A binder for this site on 8-oxo-dGTP diphosphatase, from the Bacteroidota/Chlorobiota group, faces a mixed chemical problem. The target's strands present backbone hydrogen-bonding groups among aromatic, aliphatic and charged side chains, while a neighbouring helix offers a largely nonpolar surface. All structures and outcomes described here were predicted by computation, and none was measured experimentally.

Target sequence: MKDRSIIAVVVGLLWNEEKKILFCQRPDHKSYPLKWEFPGGKVKAGESSIEALRRELEEELGIISTNESFFYIETTSYSDGRTYRVEYFDVTDWQGALDNREFAQITWVDPTRFDKFDILEGNTTICAMLATLI

Starting minibinder sequence: MTEEEKKEKKRKILEQLEKSIESFDKTFAIYASQGDDAIEEIIELSIQFIEQYARLSLYFLKV

In silico complex, binder last:
Amino acid sequence: MKDRSIIAVVVGLLWNEEKKILFCQRPDHKSYPLKWEFPGGKVKAGESSIEALRRELEEELGIISTNESFFYIETTSYSDGRTYRVEYFDVTDWQGALDNREFAQITWVDPTRFDKFDILEGNTTICAMLATLI
Amino acid sequence: MTEEEKKEKKRKILEQLEKSIESFDKTFAIYASQGDDAIEEIIELSIQFIEQYARLSLYFLKV
């Protein structure tokens, strides 16, 4: 029997004062190694989307986000055969200094230059949209 | 921006609107197949889609 459930994921689009967005490179020991993505993760049972986003940003980057707004939602399928409902939130304010705890690298990217990166497949649509809307 | 650049930007925004509708249709169909168990998800999805569609439409008009 095929699993018809959808996996809920939240993603943070972190903007700095120069209107650049934080892009994060997956570590080489994880699936899709060294691909570039936005920070985030799965929503756990009992969490709201904002609660999950705040937890993931603290775990991955050591910050506590304080201004999140819904930006975009899409359904994405990865090569693992699962269906993901991905919510993207603009994040424009946080407490703490960025402390890369999980990624191979993090860098601030002009959204018109995402084409310079080896983008994780599920993020190609959002990257194209960000480049178009600027 | 030249008239040709404006046309291309509008075309890209329309392509993104089309992808947004397709993504909504696919996700809605999955939740609908779950019946009453996914009613809250359908409502949340529908509200998010309306907001997203309105935002893209406004970007189109601003070109």

The 63-residue binder met the site with two helices. Each candidate was made from, and compared with, the current lead, initially the starting design.

## Candidate 1: S33R

S33R, in binder helix 1, left the ranking about the same and was not kept. Ser33 had grazed target Arg4, and arginine only brushed target Met1 and Lys2, exchanging one marginal interaction for another.

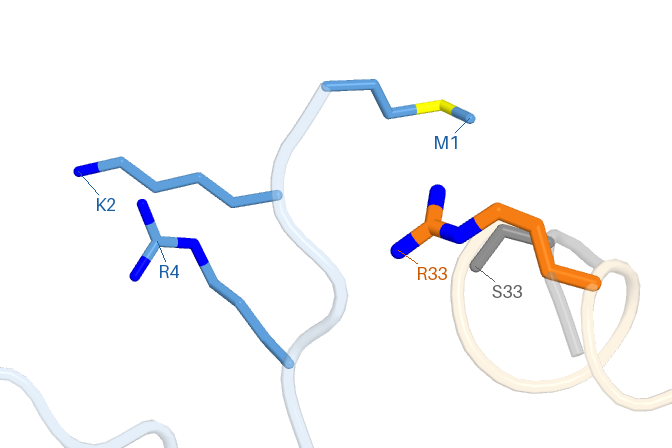
S33R is shown with target Met1, Lys2 and Arg4, with the old side chain gray, the new one orange and target residues blue. Throughout, dashed lines are the polar contacts of just the one model drawn; the discussion ignores those that don't recur across predictions.

## Candidate 2: K12R

Predicted affinity was essentially unchanged by K12R in helix 1, so Lys12 stayed. Both cationic side chains only skimmed target Thr132. Binder Leu56 gained contact with target Met129, without evident benefit.

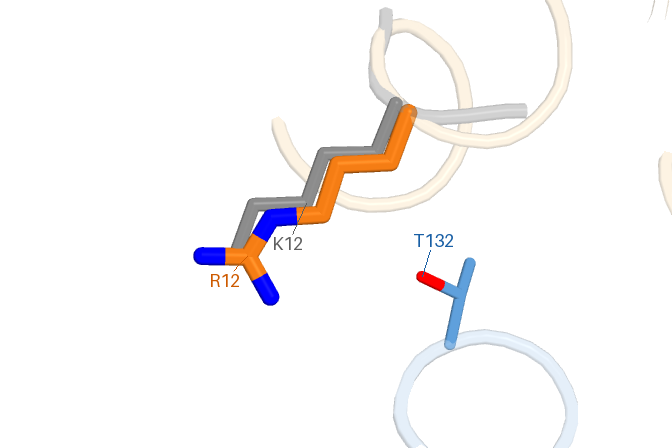
K12R is shown beside target Thr132.

## Candidate 3: E51M

The helix 2 replacement E51M ranked level with the current lead and was set aside. Glutamate and methionine both lay against target Phe70, suggesting that the methylene groups of glutamate already supplied enough nonpolar surface.

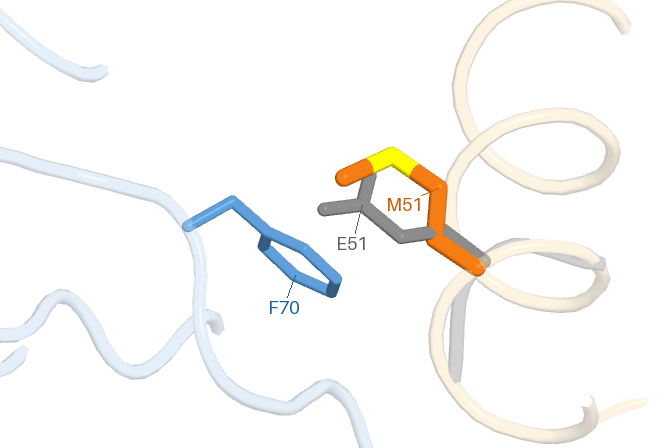
E51M is shown with target Phe70.

## Candidate 4: F49Y

With F49Y in helix 2, predicted affinity increased, and this candidate became the current lead. Phe49 had made no consistent target contact, whereas Tyr49 rested on target Ile73 and hydrogen-bonded to target Thr75. The added hydroxyl probably helped anchor the ring against the strand. Elsewhere, binder Leu45 took over from binder Tyr31 in packing against target Arg85, and binder Leu56 reached target Met129.

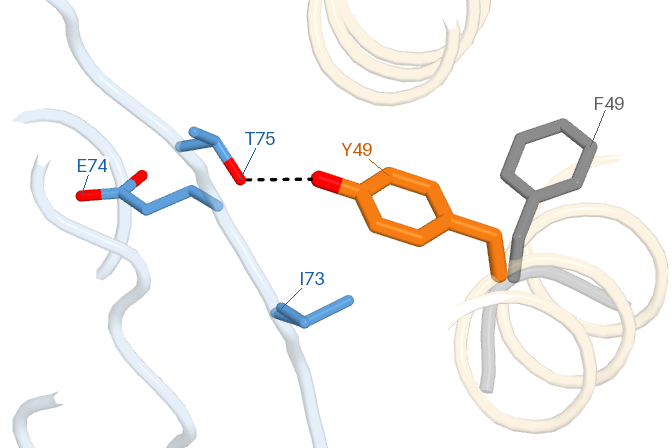
F49Y is shown with target Ile73, Glu74 and Thr75.

## Candidate 5: I13N

I13N, in helix 1, ranked far lower and was discarded. Ile13 had only lightly touched target Thr132, yet the asparagine variant could not be placed reliably on the target. So slight a contact does not explain the drop. Asparagine, polar and poorly suited to helices, may have disturbed the binder's own fold.

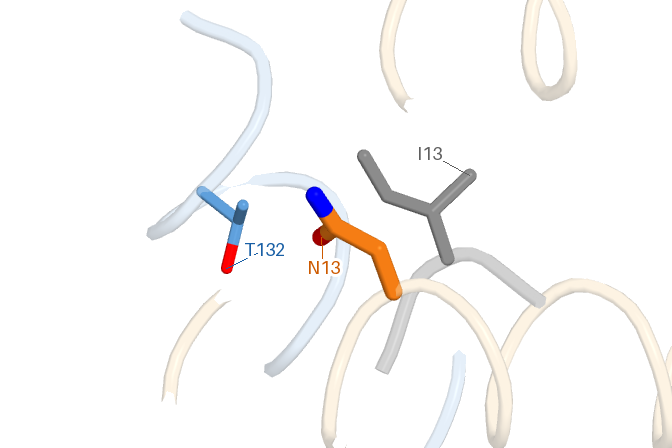
I13N is shown beside target Thr132.

## Candidate 6: Q52F

Predicted affinity decreased with Q52F in helix 2, and glutamine was retained. Gln52 had lain against target Tyr72 and Ile73 and hydrogen-bonded to the latter's backbone. The variant's binding mode was uncertain, but phenylalanine's inability to form that bond is a plausible cause.

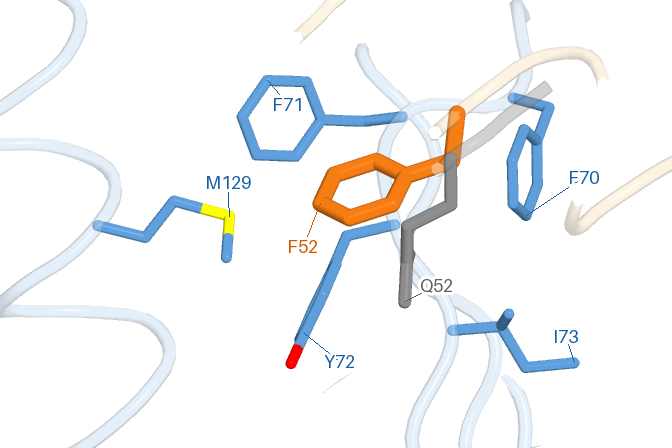
Q52F is shown with target Phe70 to Ile73 and Met129.

## Candidate 7: E41Y

E41Y, in helix 2, was expected to hurt binding and was dropped. Glu41 had been in marginal contact with target Arg85, while tyrosine found no lasting partner. Binder Gln48 also lost its hydrogen bond to that arginine. This loss, with the removal of an attractive charge, may have outweighed the relief of binder Glu44 no longer lying near the like-charged target Glu87.

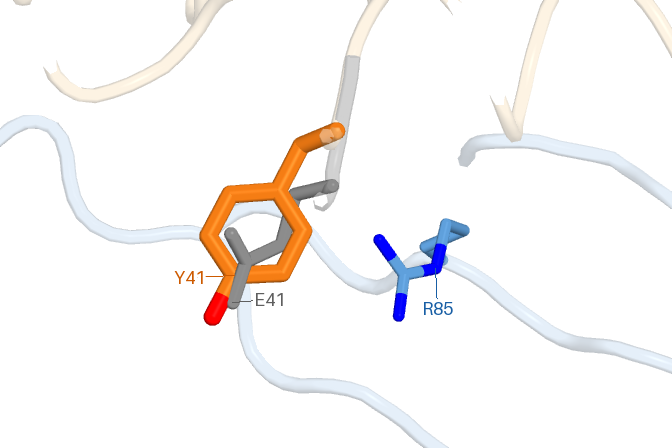
E41Y is shown with target Arg85.

## Candidate 8: S20Y

Predicted affinity decreased sharply with S20Y in helix 1, so Ser20 remained. The serine had just reached target Tyr72, and the variant had no dependable placement. There was probably too little room for a ring so close to the target strand.

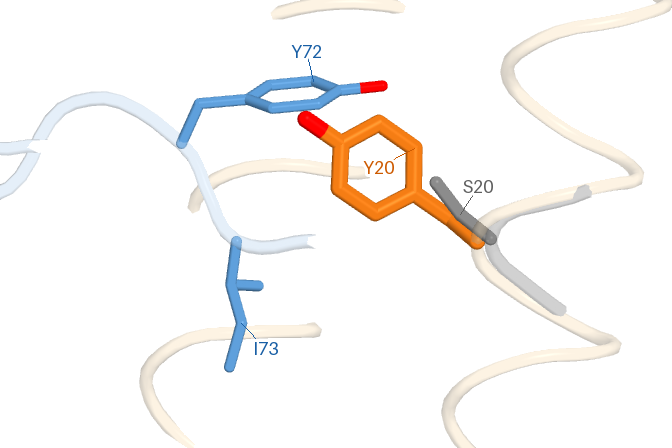
S20Y is overlaid on the earlier design's pose, with target Tyr72 and Ile73.

## Candidate 9: S23Y

One turn further along helix 1, S23Y ranked lower and was not adopted. Ser23 had sat against target Thr75, whereas the tyrosine variant's orientation was unresolved. A small side chain may be what lets the helix approach the strand here.

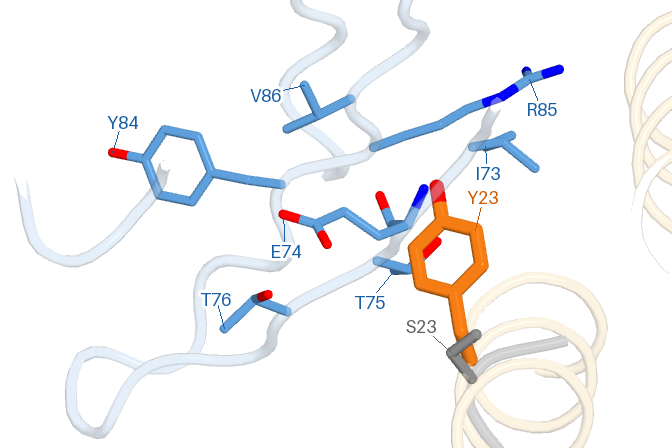
S23Y is overlaid on the earlier design's pose, with target Ile73 to Thr76 and Tyr84 to Val86.

## Candidate 10: Q48M

Q48M, in helix 2, made no appreciable difference to the ranking and was not carried forward. Methionine preserved the packing of Gln48 against target Phe70, Ile73 and Glu87 but gave up its hydrogen bonds to target Arg85 and Glu87. Binder Glu44 also ceased to lie near target Glu87. Either the bonds contributed little or their loss was offset.

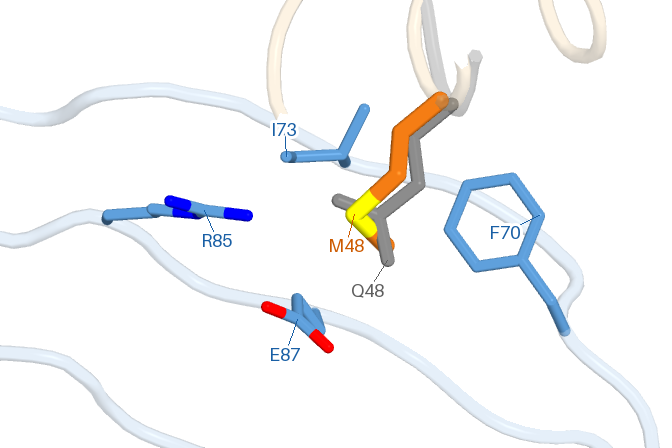
Q48M is shown with target Phe70, Ile73, Arg85 and Glu87.

## Candidate 11: I30W

The helix 1 replacement I30W decreased predicted affinity, leaving the current lead in place. Ile30 had fitted against target Ile6 and Thr83, but no trustworthy arrangement emerged with tryptophan. The indole was perhaps too large for this patch.

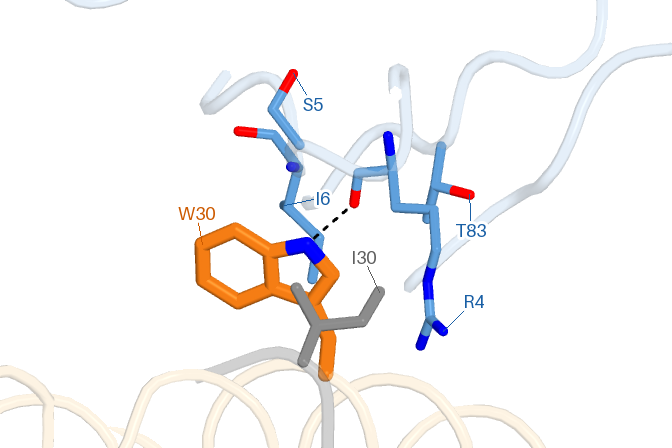
I30W is shown with target Arg4, Ser5, Ile6 and Thr83.

## Candidate 12: Y59H

Y59H, late in helix 2, was predicted to be neutral, and tyrosine stayed. Either ring leaned on target Leu133, suggesting that this contact tolerated a smaller, more polar aromatic group.

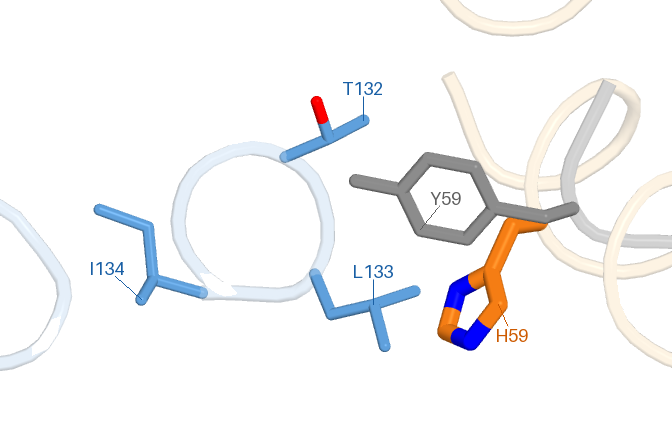
Y59H is shown with target Thr132, Leu133 and Ile134.

## Candidate 13: Q16F

Q16F, in helix 1, ranked higher and joined F49Y in the current lead. Gln16 had contacted target Met129, while Phe16 spread across target Ala128, Met129 and Thr132. The broad ring probably buried more of this helix's nonpolar face. Binder Ile13 also gained contact with target Leu133. The improvement came although binder Leu45 and Gln48 lost their interactions with target Arg85, and binder Gln52 its packing against target Ile73.

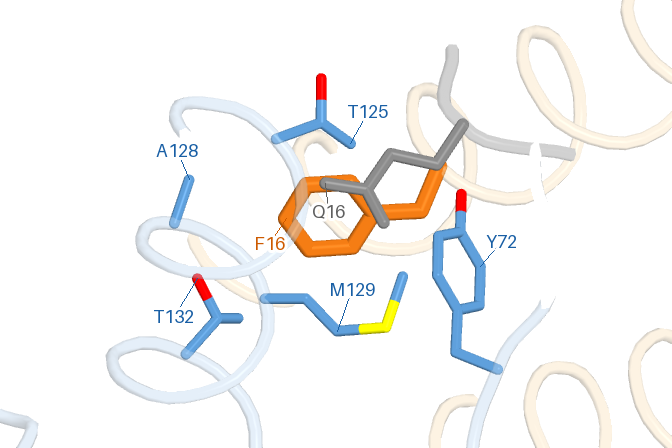
Q16F is shown with target Tyr72, Thr125, Ala128, Met129 and Thr132.

## Candidate 14: K26F

The ranking held steady with K26F in helix 1, which was not kept. Lys26 had lacked a persistent target contact, and phenylalanine settled against target Thr75 and Thr83. Covering these partly polar side chains apparently offered little net gain.

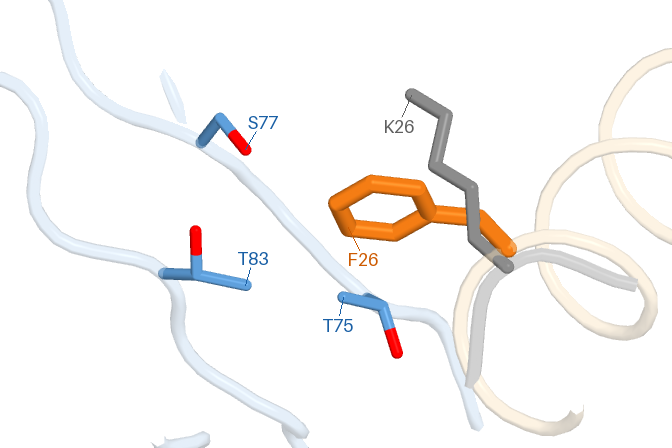
K26F is shown with target Thr75, Ser77 and Thr83.

## Candidate 15: F16L

F16L, in helix 1, was expected to hurt binding, so Phe16 was retained. Leucine kept the contact with target Met129 but not those with target Ala128 and Thr132, and binder Lys12 lost its packing against that threonine. Since glutamine had shown the same limited reach, the ring's size and shape seemed to matter beyond hydrophobicity alone.

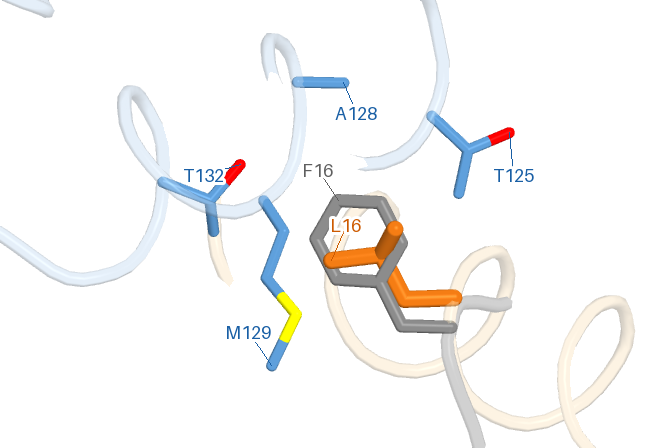
F16L is shown with target Thr125, Ala128, Met129 and Thr132.

## Candidate 16: Q48L

Predicted affinity increased with Q48L in helix 2, which entered the current lead. Like Gln48, leucine lay against target Phe70 and Ile73, but it exchanged the hydrogen bond to target Glu87 for packing. Methionine had reached the same residues without benefit, so leucine's branched, less flexible shape may have fitted better. The backgrounds differed, however, and Gln48 had by now already lost its bond to target Arg85.

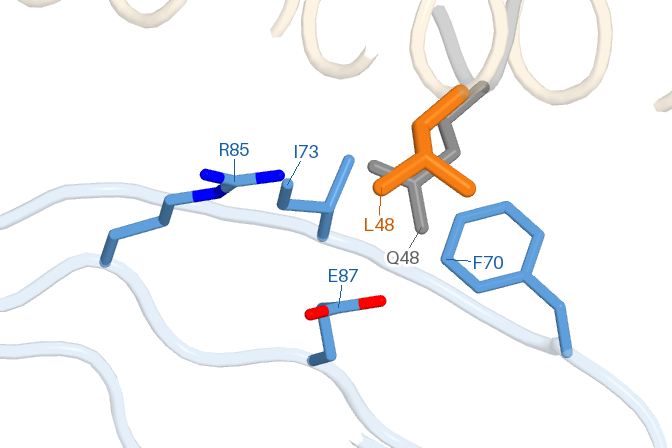
Q48L is shown with target Phe70, Ile73, Arg85 and Glu87.

## Candidate 17: A54K

A54K, in helix 2, was expected to help binding and was incorporated into the current lead. Neither alanine nor lysine engaged the target consistently, so the contacts do not explain the gain.

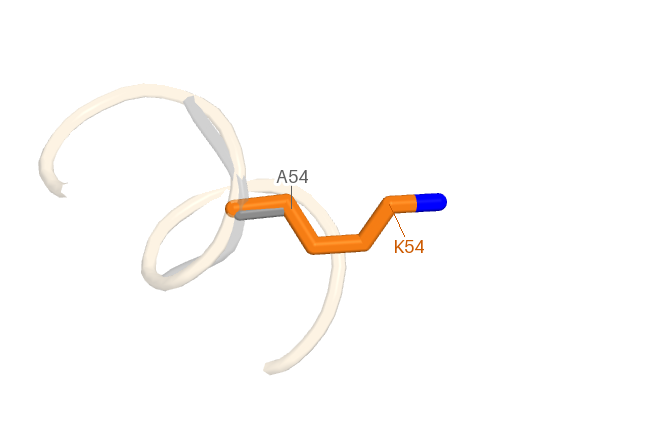
A54K is shown, with no target residue near enough to be drawn.

## The resulting design

The best design combined F49Y/Q16F/Q48L/A54K. It ranked far higher than the starting design, and its interface was predicted with confidence.

Final sequence: MTEEEKKEKKRKILEFLEKSIESFDKTFAIYASQGDDAIEEIIELSILYIEQYKRLSLYFLKV

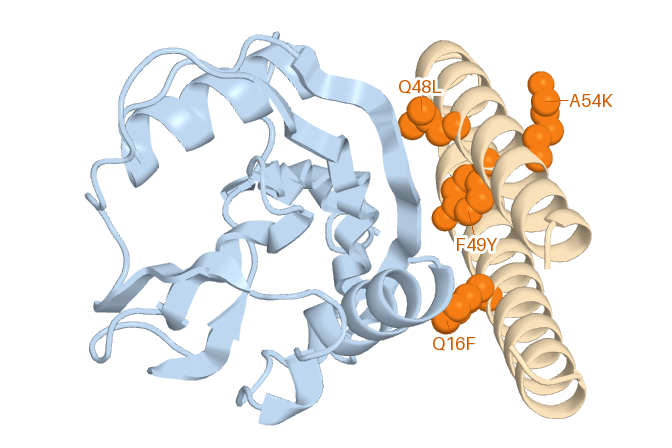
The whole final complex is shown with the target pale blue, the binder pale orange and side chains that differ from the start as orange spheres.

## What the predictions favored

Against the target helix, the predictions favored a broad aromatic ring at binder position 16, supported by binder Ile13, Leu56 and a ring at position 59. Against the strands, they favored leucine at position 48, over target Phe70 and Ile73, and tyrosine at position 49. That tyrosine still contacted target Ile73 in the final model, although its hydrogen bond to target Thr75 did not persist. Lysine was preferred to alanine at position 54 for unexplained reasons.

Polar contacts complemented this packing. Binder Ser23, Gln52 and Arg55 hydrogen-bonded to the target's strand backbone, and binder Thr27 to target Thr75, while binder Tyr31 and Glu44 engaged target Arg85. Of these, only positions 23 and 52 were varied.

The predictions disfavored asparagine at binder position 13 and the bulky aromatics tried at positions 20, 23, 30, 41 and 52. They favored keeping small residues at 20 and 23, a branched aliphatic at 30, an acid at 41 and a hydrogen-bonding amide at 52, with well-fitted nonpolar surface added at 16 and 48.